# Fitting a nanobody to the strands of a bacterial lipoprotein

A site built largely from β-strands poses a mixed chemical problem. Its exposed backbone groups call for well-placed hydrogen bonds, its nonpolar side chains for a complementary shape, and its charges for partners that repay the loss of water. The target here, a lipoprotein from Pseudomonadota, presents all three to a nanobody (VHH).

Target sequence: MNRRQYLKRVSQGVAAPLLLRTSGLAALSAGAGLLSGCAGPQLSDYAAQTPVLDLRTYFNGIVDAWGVFTDRSGRVVKRFKVVMDCQWQGDEGVLDEAFTYSDGTQQRRIWKLKALPNGRYEGRADDVVGMAAGGVSGNTFRWQYTLALPVDGTVWEVQFDDWMYLMDEQVMMNKAVMRKWGVTLGEVTLSFKRRVPNASGRVS

Starting nanobody: EVQLVESGGGLVQAGGSLGLSCSASGLVFSYYDMGWYRQAPGKQREFVARIYTSGSTEYADTVKGRFTISRDNAKNTVYLQMNSLKPEDTAVYYCSSVAMYSPTYWGQGTLVTVSS

This is the structural model for those sequences.
């Protein structure tokens, strides 16, 4: 969706009471006086960080994850566990995410990824508008996409800025921010743990 | 306002069949994974069947081979066909809708009683 199409949806009042009731407008005004050096981190800032992340090595086999989604007030509104079944065939990957929420409901999301030159990646999923894109640098992976977020009788297109930091061979930390037109709507805090086979061949 | 309304519950003899449906309104149905859950008196709610936006399905072991979940996105409806019913299938059956980072919605439930 282009910028004009997005503005038309917002101008039609789609989920506007929720976004207007956020303090997001106040947050934007609070940022007006920031110095030019406060543009936020770039992926290259982490190029020297270790361990070096190879996405195809990390997301390979079974990966567990635990996460919360917080709204713009910082309140936890969803708690979940993910079991990911990750497989690669050359440069093409399938990350099959099985979500279990704390109320026992489940959801499934499948990422179809393509590895590109220079540590870049592209991907698609059913709830993603167009193409997700990102890349690795050092221990860090940044993944950006537009999420089709259903809100009652409408679908909002929101921007997801997803940062992942490899801590060791098994654990990766993840923080993602959901925004619409620069206004933070919520955040995901999540930890991944890659299963490794033990001496009996069992994955843990 | 989002509403999920279950129907098709009732009394049925063991070995019989029953079809449940769940009509959704006030949501963009094709973006939601849909599920059936059940709760017997004095017990915790348990998973029965799930159908994803992709059309893929999953079933609880206790109903696999007897129950079939399906969806019709044009009618905003999810179905549960229950065959070879047993007294232990007696419960209130609930419909649910789930989407990434959106509220989960639940129906009010429909009672299924399986007599021996």

All structures and effects on binding come from a computer model, not from experiment. Residues are numbered sequentially along each chain, without an antibody numbering scheme.

At the outset, the binder's CDR1 lies along target residues Ala148 to Val155, CDR2 meets the strand from Gln106 to Arg108, and CDR3 reaches both regions. Each round mutates the current lead, the best design so far, and is judged against it.

## Round 1: T104K

T104K, in CDR3, makes the nanobody far less likely to bind, by the model. Binder Thr104 only grazes target Lys78, Asp103 and Thr105, and the lysine variant cannot be placed reliably. A long cationic side chain may crowd this spot or repel Lys78, although such light contacts leave the cause uncertain. The starting design remains the current lead.

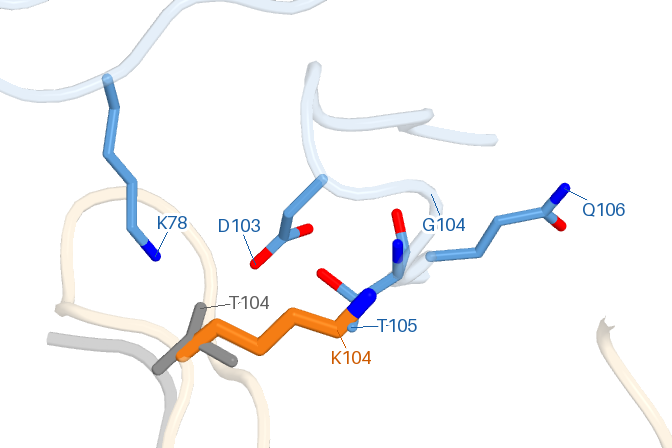
T104K laid onto the earlier pose near target Lys78, Asp103 and Thr105, with the old side chain gray, the new one orange and target residues blue. In every panel, a dashed line is a polar contact in that particular model; the discussion ignores those that don't recur across predictions.

## Round 2: M100D

The model rates the CDR3 mutant M100D less likely to bind, and it is dropped. Binder Met100 rests against target Phe99, Gln107 and Arg109. Aspartate forms a hydrogen bond to Gln107 and a salt bridge with Arg109, but gives up that packing and sits near the like charge of target Asp127. The ion pair probably cannot repay these costs.

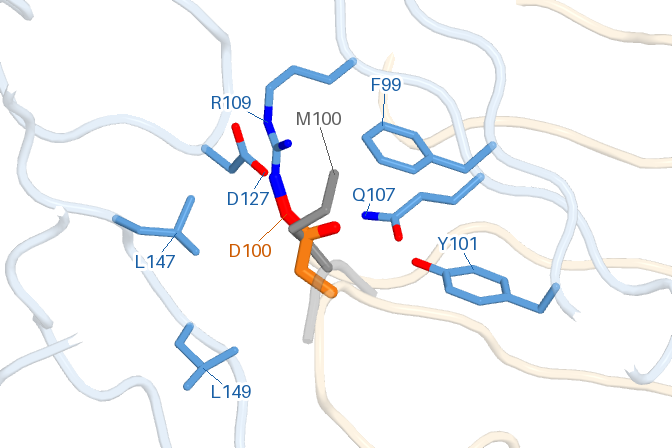
M100D among target Phe99, Gln107, Arg109 and Asp127.

## Round 3: S54P

With S54P in CDR2, the predicted chance of binding is essentially unchanged. Serine and proline both merely brush target Asp126, so exchanging a hydroxyl for a rigid ring seems to disturb little. The current lead keeps serine.

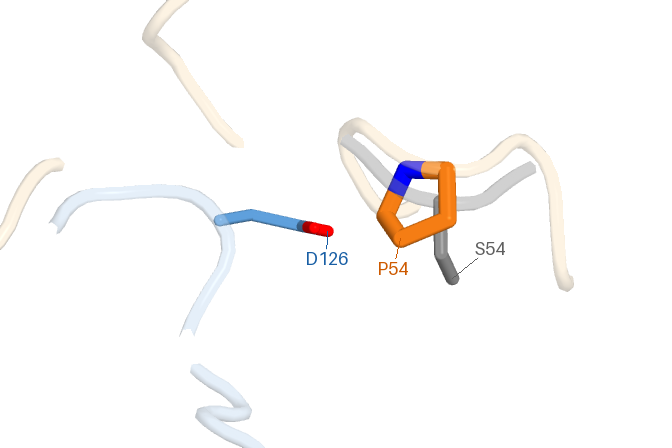
S54P beside target Asp126.

## Round 4: R50Q

R50Q, also in CDR2, gives a design that is more likely to bind, according to the model. Binder Arg50 lies against target Gln106 and hydrogen-bonds to it. Gln50 bonds to that residue's backbone instead, and binder Phe47, in the framework, now packs against Gln106, while binder Ala99 loses a backbone hydrogen bond to target Lys78. The shorter, neutral amide may fit the strand more closely. This variant becomes the current lead.

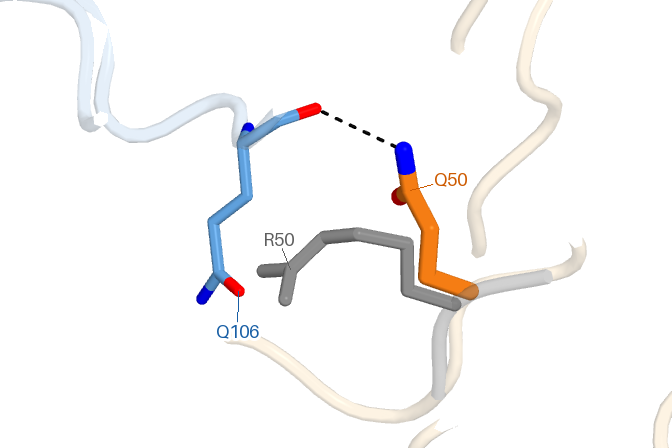
R50Q beside target Gln106.

## Round 5: Y101K

After Y101K in CDR3, binding is predicted to be far less likely. Binder Tyr101 sits among target Phe69, Leu147, Phe160 and Val188, a hydrophobic pocket well suited to an aromatic ring. The lysine variant finds no dependable pose, plausibly because it would bury a charge without a partner. Tyrosine stays.

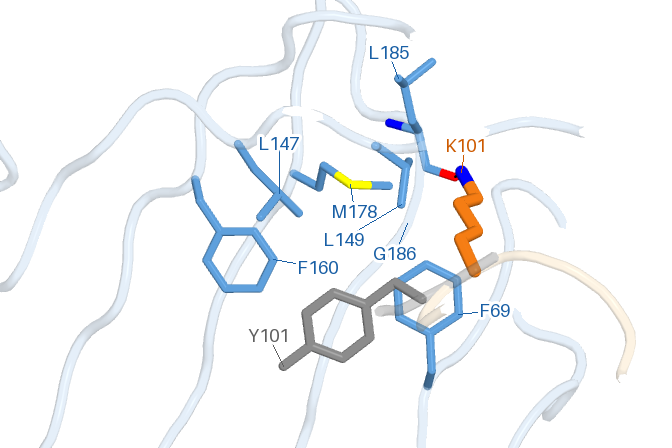
Y101K with target Phe69, Leu147, Leu149, Phe160 and Met178.

## Round 6: S56L

The CDR2 mutation S56L leaves the nanobody about as likely to bind as before, by the model. Binder Ser56 skims target Arg108, and leucine adds only a glancing contact with target Ile110. The extra nonpolar surface presumably remains too exposed to help, and the mutation is not kept.

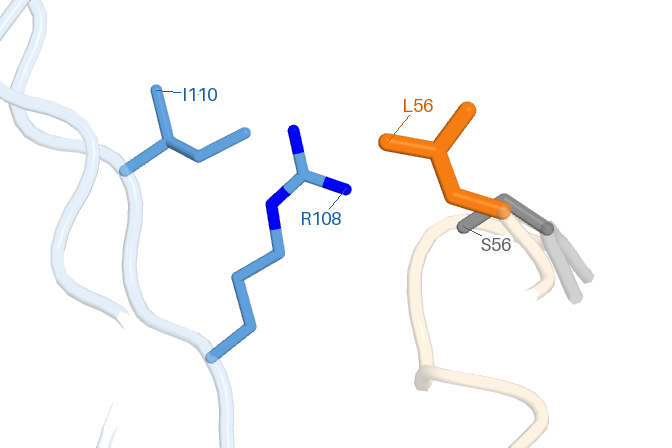
S56L near target Arg108 and Ile110.

## Round 7: S102R

S102R, in CDR3, raises the modelled likelihood of binding. Binder Ser102 hydrogen-bonds through its own backbone to target Lys78, and also bonds to the backbone of target Pro150. Arginine preserves both links, lays its long side chain along target Leu149, Pro150 and Val151, and forms a salt bridge with Asp152. Its aliphatic stem and charged tip appear to match a nonpolar stretch that ends in an acid. Nearby, binder Thr104 switches its hydrogen bond from target Lys78 to Asp103. The current lead now carries R50Q/S102R.

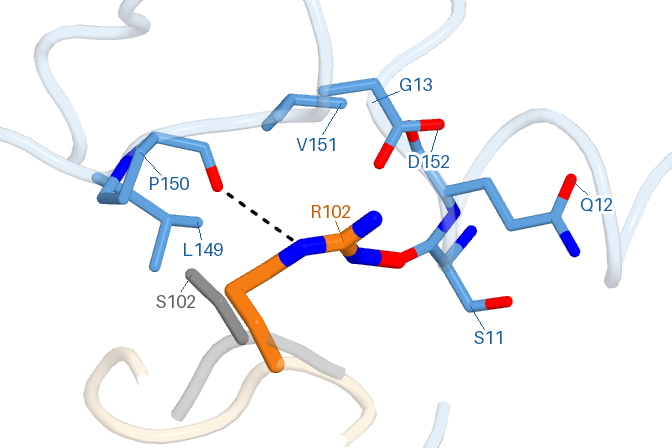
S102R alongside target Leu149, Pro150, Val151 and Asp152.

## Round 8: M100R/R102Q

The model finds the CDR3 double mutant M100R/R102Q about as likely to bind as the current lead, which stands. Binder Arg100 loses methionine's packing with target Phe99 and gains a salt bridge with Asp127, while lying against the like-charged Arg109. Binder Gln102 still contacts target Lys78 and Val151 but lacks the salt bridge with Asp152. Gains and losses may cancel, though neither mutation is tested alone.

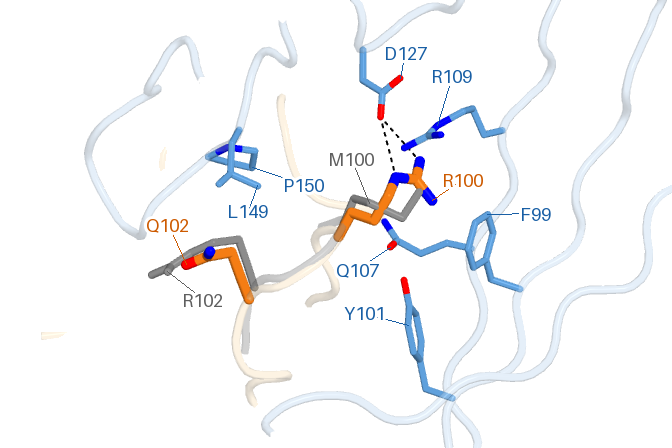
M100R/R102Q with target Phe99, Arg109, Asp127, Leu149 and Pro150.

## Round 9: S54G

S54G makes no appreciable difference to predicted binding and is set aside. Binder Ser54 has only a faint contact with target Asp126, and glycine has no persistent contact. Like the proline variant, this suggests that the serine side chain contributes little.

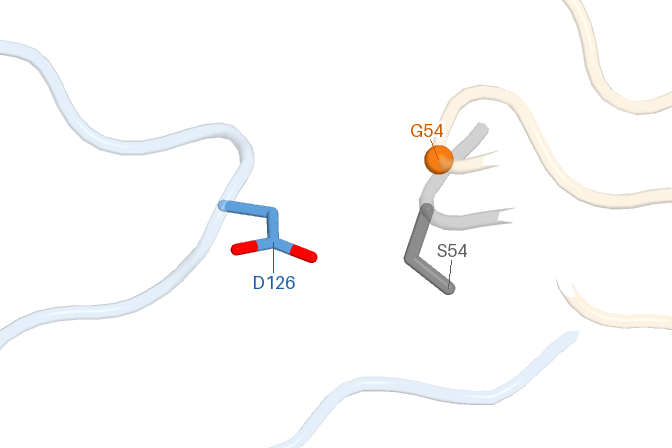
S54G near target Asp126.

## Round 10: Y52D

A nanobody carrying Y52D in CDR2 is far less likely to bind, by the model. Binder Tyr52 lies against target Gln107 and Arg108, whereas the aspartate variant has no trustworthy placement. An acid might seem a natural partner for arginine, but a short carboxylate probably cannot replace tyrosine's reach and fit. The mutation is discarded.

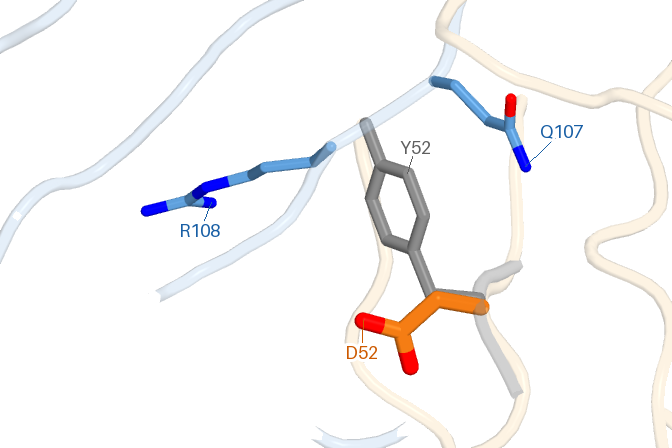
Y52D laid onto the earlier pose beside target Gln107 and Arg108.

## Round 11: V28I/R102P

Together, V28I/R102P make binding much less likely in the model, and neither is kept. In CDR1, binder Val28 shares a backbone hydrogen bond with target Asp152 and packs against Gly153, Thr154 and Val155. The variant's pose is too uncertain to read. Proline at binder position 102 would remove arginine's salt bridge and a backbone NH, while isoleucine might crowd the target loop, but the blame cannot be divided.

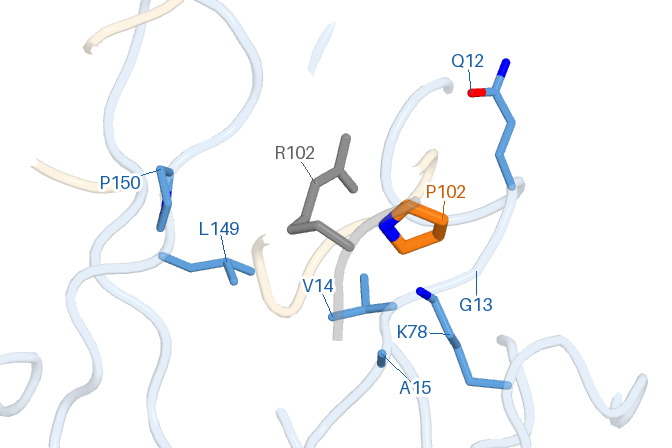
R102P with target Lys78, Leu149 and Pro150.

## Round 12: D33P/S54G

D33P/S54G, spanning CDR1 and CDR2, is more likely to bind, by the model. Binder Asp33 hydrogen-bonds to target Gln107, but Pro33 makes no lasting contact, and Gly54 only grazes target Asp126. The gains appear in neighboring residues. Binder Tyr32 now bonds to the backbone of target Pro150 and packs against Asp152, and binder Tyr52 bonds to the backbone of target Arg108. Some packing by binder Tyr31, Val98 and Ala99 is lost.

Since S54G alone is neutral on the same background, D33P probably drives the gain, by itself or with glycine's help. Proline may hold the loop in a shape that positions the tyrosines better. Both mutations join the current lead.

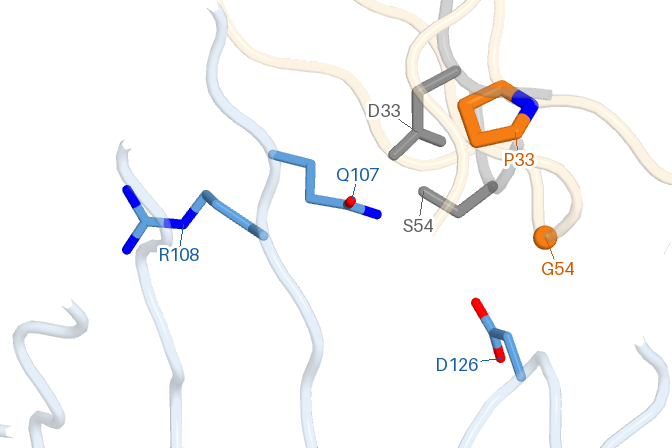
D33P/S54G with target Gln107, Arg108 and Asp126.

## Round 13: Y52I

Y52I lowers the computed likelihood of binding and is not adopted. Isoleucine scarcely reaches target Arg108 and Asp126, losing tyrosine's packing and its hydrogen bond to the Arg108 backbone. Binder Gln50 and Glu58 also lose their hydrogen bonds to target Gln106. Although binder Gly54 gains a backbone bond to Asp126, CDR2 appears less well seated on the strand.

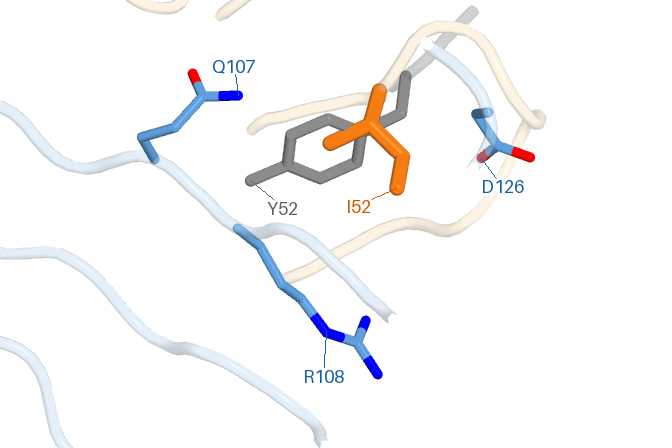
Y52I near target Gln107, Arg108 and Asp126.

## Round 14: Y52F

By the model, Y52F leaves the nanobody far less likely to bind, so tyrosine is retained. Phenylalanine still packs against target Arg108, but the bond to its backbone and the contact with Gln107 disappear. Binder Gln50 and Glu58 again lose their bonds to target Gln106. The tyrosine hydroxyl thus seems to support a wider polar network. The contacts do not clearly explain why phenylalanine fares worse than isoleucine.

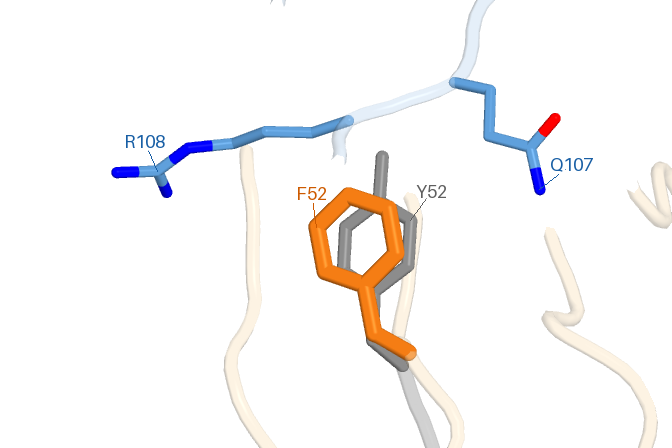
Y52F beside target Gln107 and Arg108.

## Round 15: Y32K/Y101I

The pair Y32K/Y101I, in CDR1 and CDR3, sharply reduces the predicted chance of binding and is rejected. Binder Tyr32 packs against target Pro150 and Asp152 and bonds to their backbones, while binder Tyr101 fills the hydrophobic pocket. No reliable complex emerges once both are replaced. Lysine may fit the loop poorly and isoleucine may underfill the pocket, but their effects cannot be separated.

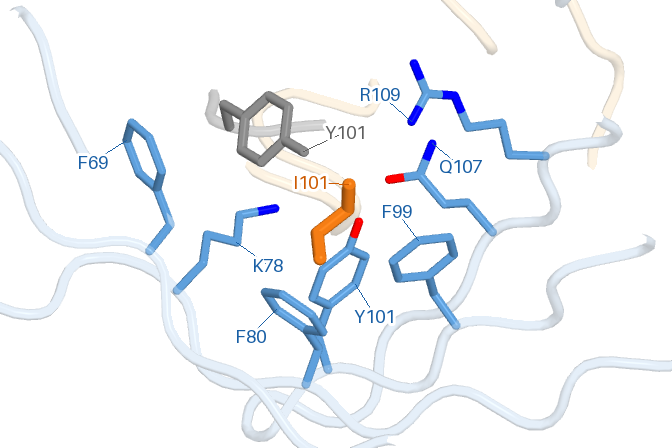
Y101I laid onto the earlier pose near target Phe69, Lys78, Phe80 and Phe99.

## The resulting design: D33P/R50Q/S54G/S102R

The best design overall is that of round 12, which the model places confidently and rates far more likely to bind than the starting nanobody.

Final sequence: EVQLVESGGGLVQAGGSLGLSCSASGLVFSYYPMGWYRQAPGKQREFVAQIYTGGSTEYADTVKGRFTISRDNAKNTVYLQMNSLKPEDTAVYYCSSVAMYRPTYWGQGTLVTVSS

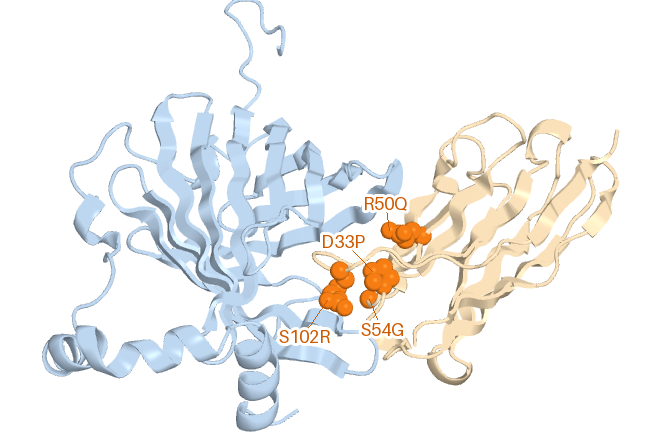
The whole final complex, with the target pale blue, the binder pale orange and the changes D33P/R50Q/S54G/S102R as orange spheres.

## What this target wants from a binder

The predictions favor a large aromatic side chain at binder position 101, where tyrosine meets target Phe69, Leu147, Leu149, Phe160, Met178 and Val188. Along target Leu149 to Asp152, they favor the length and positive charge of binder Arg102, with Val28 and Tyr32 supplying further packing and hydrogen bonds. On the target strand from Gln106 to Arg108, they favor neutral side chains that bond to backbone, namely binder Gln50 and Tyr52 with its hydroxyl intact. Proline at binder position 33 appears to help indirectly, while positions 54 and 56 tolerate the substitutions tried.

By the model, the changes to avoid in the binder are lysine at 101 or 104, aspartate at 100, and aspartate, isoleucine or phenylalanine at 52, along with the pairs V28I/R102P and Y32K/Y101I. A new charge looks most useful where it adds to existing packing and hydrogen bonds without displacing them.